The binder covers a patch on an N-acetyltransferase from Verrucomicrobiota that combines an exposed strand edge, a hydrophobic groove between strands and a helix, and a rim of basic side chains.

Target sequence: MNIIFSSRVPRESREALEELLFFNPRQHRVRDGILHSLEQFGHPRLVETPAGLSVRVGSHEAQTLFAYDRDRRSGEPVGVVVFLRTSPSEMAVLHVAVHPDYALQGKRAGVGLGVALVEKVKEIASRIVGVEKIVFFYRQHVVIRI

Starting binder sequence: DEIEVDNEELQKALKLIEKMASSKEISIKDIKKFLKEMMEMDEMQLFIVILVMKKHPDFLTKFKDFYKKHKDDLSDEEKNVLLMVIRQLEKGQQ

Predicted starting complex, target first:
Amino acid sequence: MNIIFSSRVPRESREALEELLFFNPRQHRVRDGILHSLEQFGHPRLVETPAGLSVRVGSHEAQTLFAYDRDRRSGEPVGVVVFLRTSPSEMAVLHVAVHPDYALQGKRAGVGLGVALVEKVKEIASRIVGVEKIVFFYRQHVVIRI
Amino acid sequence: DEIEVDNEELQKALKLIEKMASSKEISIKDIKKFLKEMMEMDEMQLFIVILVMKKHPDFLTKFKDFYKKHKDDLSDEEKNVLLMVIRQLEKGQQ
Repeated sequence: MNIIFSSRVPRESREALEELLFFNPRQHRVRDGILHSLEQFGHPRLVETPAGLSVRVGSHEAQTLFAYDRDRRSGEPVGVVVFLRTSPSEMAVLHVAVHPDYALQGKRAGVGLGVALVEKVKEIASRIVGVEKIVFFYRQHVVIRI
Repeated sequence: DEIEVDNEELQKALKLIEKMASSKEISIKDIKKFLKEMMEMDEMQLFIVILVMKKHPDFLTKFKDFYKKHKDDLSDEEKNVLLMVIRQLEKGQQ
């Protein structure tokens, strides 16, 4: 059982990625956080580039990291984290979503996929000179100083 | 890492974490309440709770011992969440 992280998603995966990002059954549990993100950064949308699919958040090009499970034959992404460097010292996690099988009530909950995705962002942020904190804008301010 | 939390929804879980951290033996009532709170969390909240738990180095042992002793008192859903927590605590232990 192996999880692979990549910044790239092929165009063929658009429907699976849209399902993951925008139509996840657990969306109602994070609705207020999503609304706060929309007010702060604008509407996320999926755009095609020569390298594949990319996520833009309002006027900003957001960074994305996708998770794939080598044990799934479909090759479709099973998780995503959207993040953005909001200032020289700050990295914001804007959205985290996982396929229902990998959520806490799913049959693959033991993977801890959502935790792993955020941990990857923390790892990335810690290697960037100047970044001192990770923030989560869902509802109320949560700050991790790194 | 230093963690600043101004989030009312996390406060219940954080209080349970402190209670369990200060207890010699974790009660089945406290852990079931904690697992129920975790099942209602989004992925960001789960990450934060795990990170806070890692600040208490004996949680891994306490949760492993609890699982061995009481797994038959847990639903399959509760077992899955508890095992996920144990795995995450193992990954980050220094």

The binder's first strand pairs with target residues H141 to R145, its third helix fills the groove around target V96, V115 and F136, and its fifth helix lies against target L104 and G110. All structures and binding effects here are computed predictions, not experimental findings. Each variant changes the baseline, the best binder up to that point.

## Variant 1

Problem: What does R87N do in the binder's fifth helix?

Solution: It is expected to make little difference, and is not kept. The arginine only grazes target G110, while asparagine hydrogen-bonds to that residue's backbone. A new hydrogen bond need not bring a net gain.

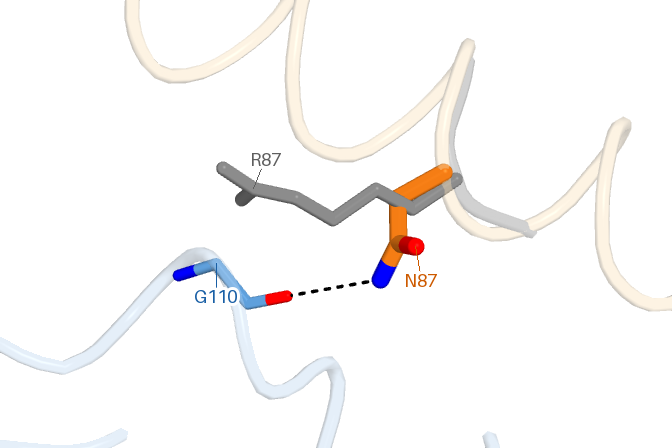
R87N beside target G110, with the old side chain gray, the new one orange and target residues blue. Each close-up shows one of several predicted models, with close polar atoms joined by dashes; some don't hold up in repeat predictions, and the text doesn't count them.

## Variant 2

Problem: What follows from M44E, in the third helix?

Solution: The change is expected to help, and it enters the baseline. Methionine rests against target F136 and Y138. Glutamate keeps F136, trades Y138 for V96 and forms a salt bridge with R139, so it probably suits a spot where hydrophobic surface meets positive charge. Binder N7 also gains a hydrogen bond to the target Q140 backbone and contact with V142.

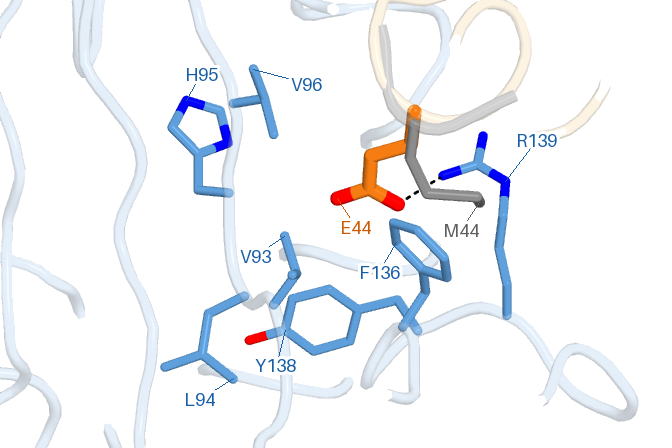
M44E with target V96, F136, Y138 and R139.

## Variant 3

Problem: How does E2G/E40G/N80K fare, spread over the strand and the second and fifth helices?

Solution: It is expected to be neutral, so the baseline stands. Binder positions 2 and 40 bond to target R145 and R29 through their backbones, which glycine can still do, and G40 adds R26. Binder K80 reaches the target G106 backbone, where asparagine has no lasting contact.

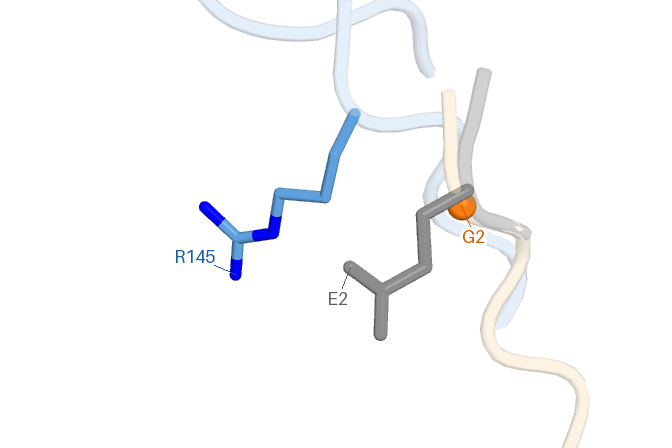
E2G beside target R145.

## Variant 4

Problem: What about E2V/K54Y/R87F, in the strand and the third and fifth helices?

Solution: This set is expected to hurt badly and is dropped. In the baseline, binder E2 pairs with the target R145 backbone, K54 forms a salt bridge with E119, and R87 brushes G110. Tyrosine cannot supply that charge, but the variant has no reliable modelled placement, so the cause stays open.

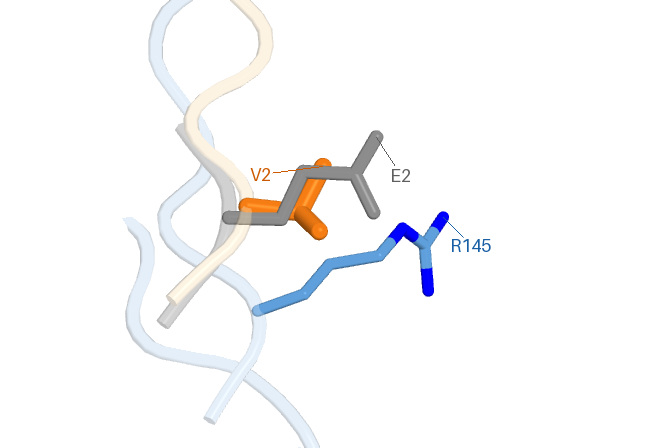
E2V with target R145.

## Variant 5

Problem: Does F47Y, in the third helix, alter the prediction?

Solution: No real effect is expected, and phenylalanine stays. Both rings sit among target V115, V118, E119, F136 and I144, and tyrosine adds a hydrogen bond to E119. The cost of stripping water from the hydroxyl may offset that bond.

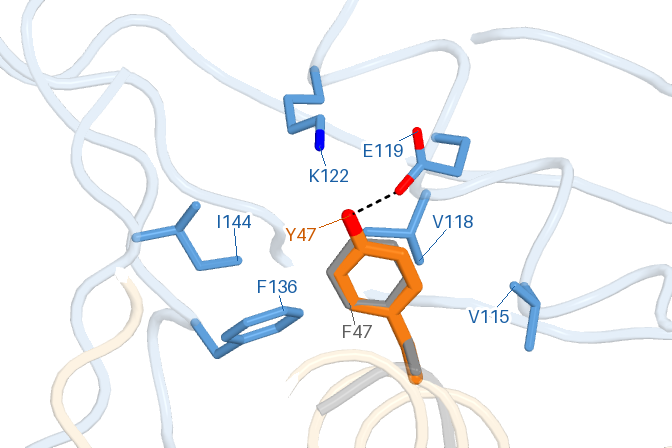
F47Y among target V115, V118, E119, F136 and I144.

## Variant 6

Problem: What happens with M39E, in the second helix?

Solution: Predicted binding stays about level, and the change is not adopted. Methionine only skims target R29, L104 and Q105. Glutamate does likewise and approaches R26 without forming a salt bridge, while binder L46 loses contact with target L104. Position 39 appears peripheral.

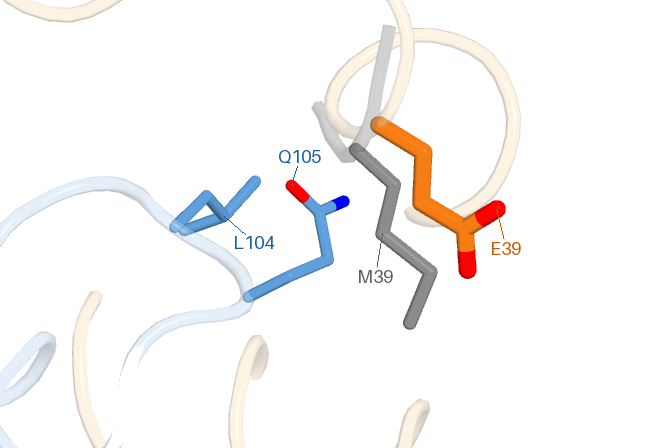
M39E near target L104 and Q105.

## Variant 7

Problem: How does the third helix take Q45E?

Solution: It is expected neither to help nor to hurt, leaving the baseline as it is. Glutamine lies against target R139, and glutamate forms salt bridges with both R29 and R139. Binder E9, D42 and E44 already pair with R139, so another acid may have little to add.

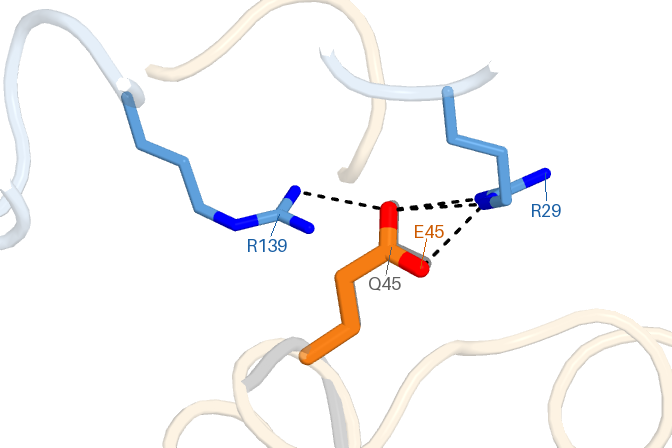
Q45E with target R29 and R139.

## Variant 8

Problem: What comes of D42Y/L51D/V81I, in the loop before the third helix, that helix and the fifth?

Solution: Together they are expected to hurt severely, and none is kept. Binder Y42 touches target R29, V30 and R139 and makes hydrogen bonds, but gives up aspartate's salt bridge to R139. Binder E9 loses its bridge too. Position 51 exchanges leucine's packing on target I144 for a salt bridge with K122, and I81 only grazes L104, where valine packs. Lost charge pairing and lost hydrophobic contact are both plausible causes.

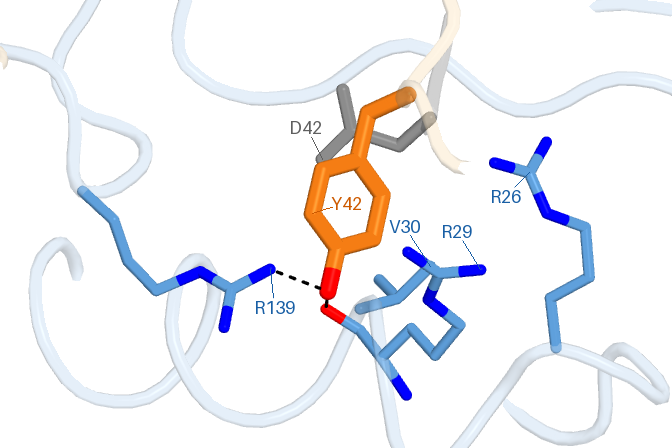
D42Y with target R26, R29, V30 and R139.

## Variant 9

Problem: What is the effect of E40Q/D42T/I48N, running from the second helix into the third?

Solution: It is expected to hurt a great deal, so the baseline holds. Binder position 40 loses its backbone bond to target R29. Threonine 42 touches target V30 but cannot replace the R139 salt bridge, which binder E44 also loses. Asparagine 48 keeps target V142 but not F136, putting a polar group where isoleucine covers hydrophobic surface. The blame cannot be divided among the three.

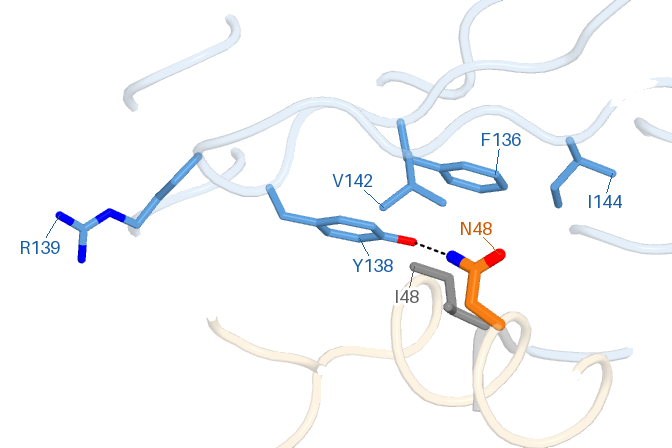
I48N with target F136, V142 and I144.

## Variant 10

Problem: Where does E4A/E43N/F47Q, in the strand and third helix, leave the binder?

Solution: The trio is expected to hurt heavily and is discarded. No trustworthy complex emerges, so only the old contacts are available. Binder E4 pairs with the target V143 backbone and bridges to R145, E43 lies against V96, V98 and G114, and F47 fills the groove. Removing the ring is a reasonable suspect, though untested alone.

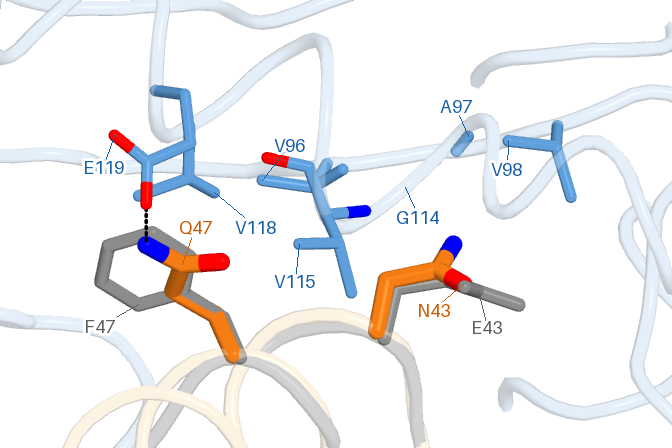
F47Q and E43N with target V96, V98, G114, V115, V118 and E119.

## Variant 11

Problem: What does E43Q do by itself in the third helix?

Solution: It is expected to hurt, and glutamate remains. Glutamine preserves the packing on target V96, V98 and G114, even adding a hydrogen bond to the G114 backbone. However, binder E44 loses its salt bridge to target R139, and binder N7 loses Q140 and V142. The penalty may come from these shifts elsewhere.

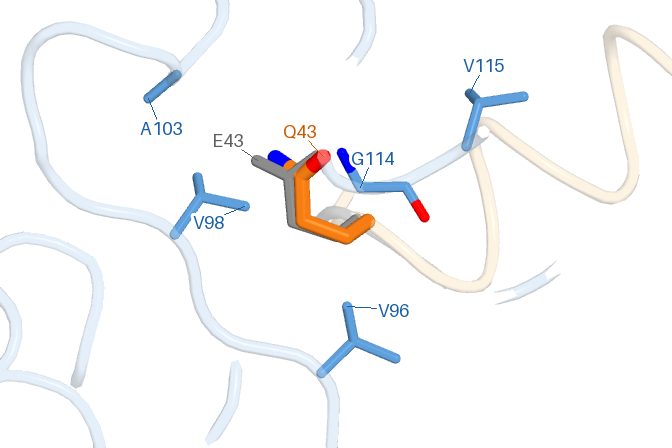
E43Q with target V96, V98 and G114.

## Variant 12

Problem: How does V5R/D42F/I48V fare, across the strand, the loop and the third helix?

Solution: It is expected to hurt greatly and is set aside. Binder V5 packs on target V142, whereas arginine finds no steady partner. Phenylalanine 42 meets target V30 and Y138 but forfeits the R139 salt bridge, and the shorter V48 hardly reaches F136 and V142. Binder D6 also loses its backbone pairing with target H141, suggesting a loosened strand.

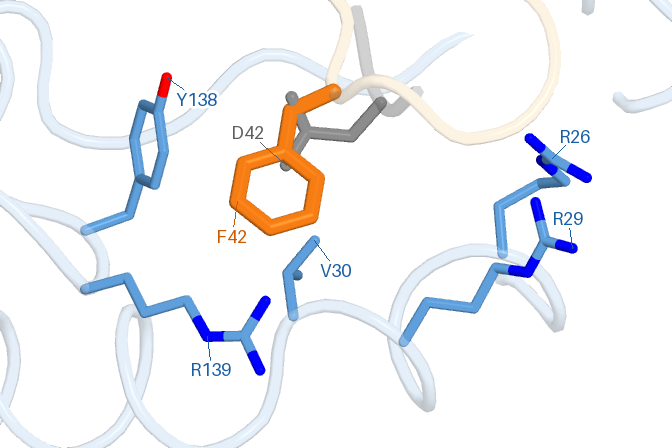
D42F with target V30, Y138 and R139.

## Variant 13

Problem: What happens when the third helix carries E44H?

Solution: Histidine is expected to hurt sharply, so glutamate stays. Like the original methionine, it contacts target F136 and Y138, without glutamate's V96 contact or R139 salt bridge. Binder D42 loses its own bridge, and N7 lets go of target Q140 and V142. All three residues tried fit a preference for an acid here, and the rigid ring may also disturb its neighbours.

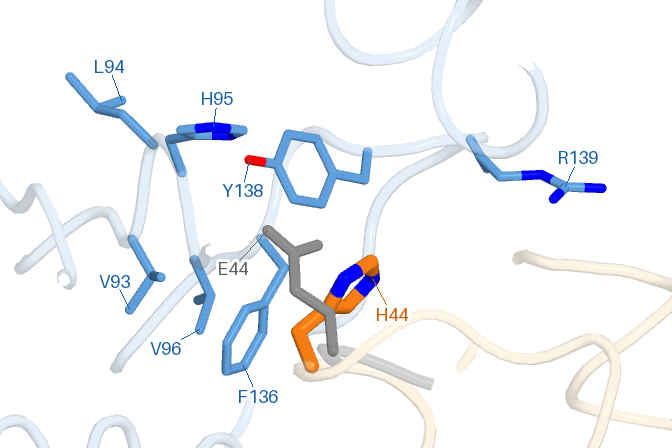
E44H with target V96, F136, Y138 and R139.

## Variant 14

Problem: What results from E2G/E40G/M84F, in the strand and the second and fifth helices?

Solution: The combination is expected to help, and all three changes join the baseline. The glycines retain the backbone bonds to target R145 and R29. Position 84 moves from methionine's contacts with target G110 and G112 to ring packing on L104. Binder K91 gains a hydrogen bond to the target V111 backbone, while Q88 leaves V115. The same glycines are neutral alongside N80K, which points toward M84F, although it is never tested alone.

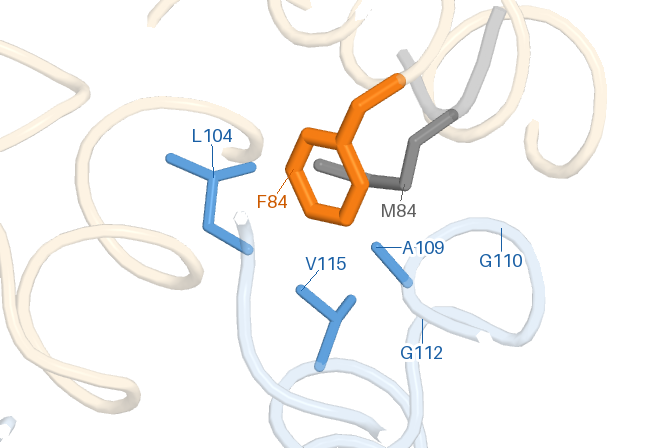
M84F with target L104, G110 and G112.

## Variant 15

Problem: What does M41E/V81L/K91W do, in the loop before the third helix and in the fifth?

Solution: It is expected to hurt markedly and is not carried forward. In the baseline, binder M41 brushes target R26 and R29, V81 packs on L104, and K91 bonds to the V111 backbone. The variant cannot be placed with confidence, so no single change can be blamed.

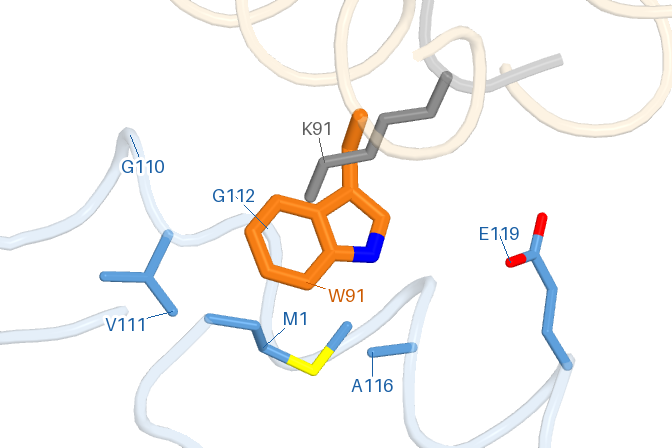
K91W with target G110, V111 and G112.

## Variant 16

Problem: What is the effect of M41I alone in that loop?

Solution: It is expected to hurt substantially, and methionine is retained. Methionine only grazes target R26 and R29, and isoleucine grazes R29, so direct contacts do not explain the result. Binder N7 loses target Q140 and V142, and binder E43 loses V96. The branched side chain may reshape the loop that positions the third helix.

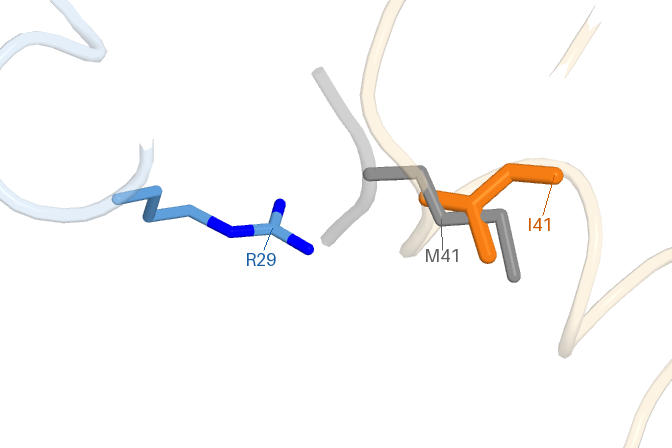
M41I near target R29.

## The resulting design

The best design carries E2G/E40G/M44E/M84F. It is predicted to bind far better than the start, with a confidently modelled interface.

Final binder sequence: DGIEVDNEELQKALKLIEKMASSKEISIKDIKKFLKEMMGMDEEQLFIVILVMKKHPDFLTKFKDFYKKHKDDLSDEEKNVLLFVIRQLEKGQQ

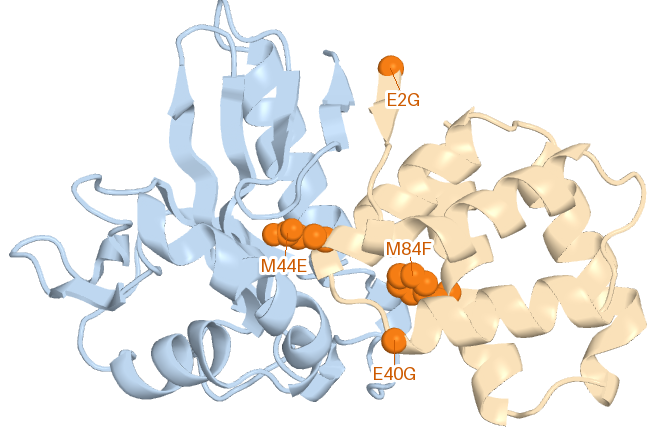
The whole final complex, with the target pale blue, the binder pale orange and side chains that differ from the start as orange spheres.

## What this target wants

The predictions favor a binder strand paired with target H141 to R145, with hydrophobic I3 and V5 covering target I144 and V142. Binder position 2 works through its backbone and tolerates glycine, as does position 40. Binder N7 is a useful indicator: its bond to target Q140 disappears in every poorer variant that can be placed.

In the groove, the favored binder has phenylalanine or tyrosine at 47 and aliphatic side chains at 48 and 51. Near target R139 it has acids at 9, 42 and 44, with the clearest evidence for glutamate at 44. Against target L104 it places V81 and F84, with K91 reaching the V111 backbone.

The predictions argue against histidine at binder position 44, glutamine at 43 and isoleucine at 41. Replacing D42 or putting smaller or polar residues in the groove also looks risky, though that evidence comes from combined changes. Extra hydrogen bonds or salt bridges from binder positions 45, 47 and 87 bring no predicted gain.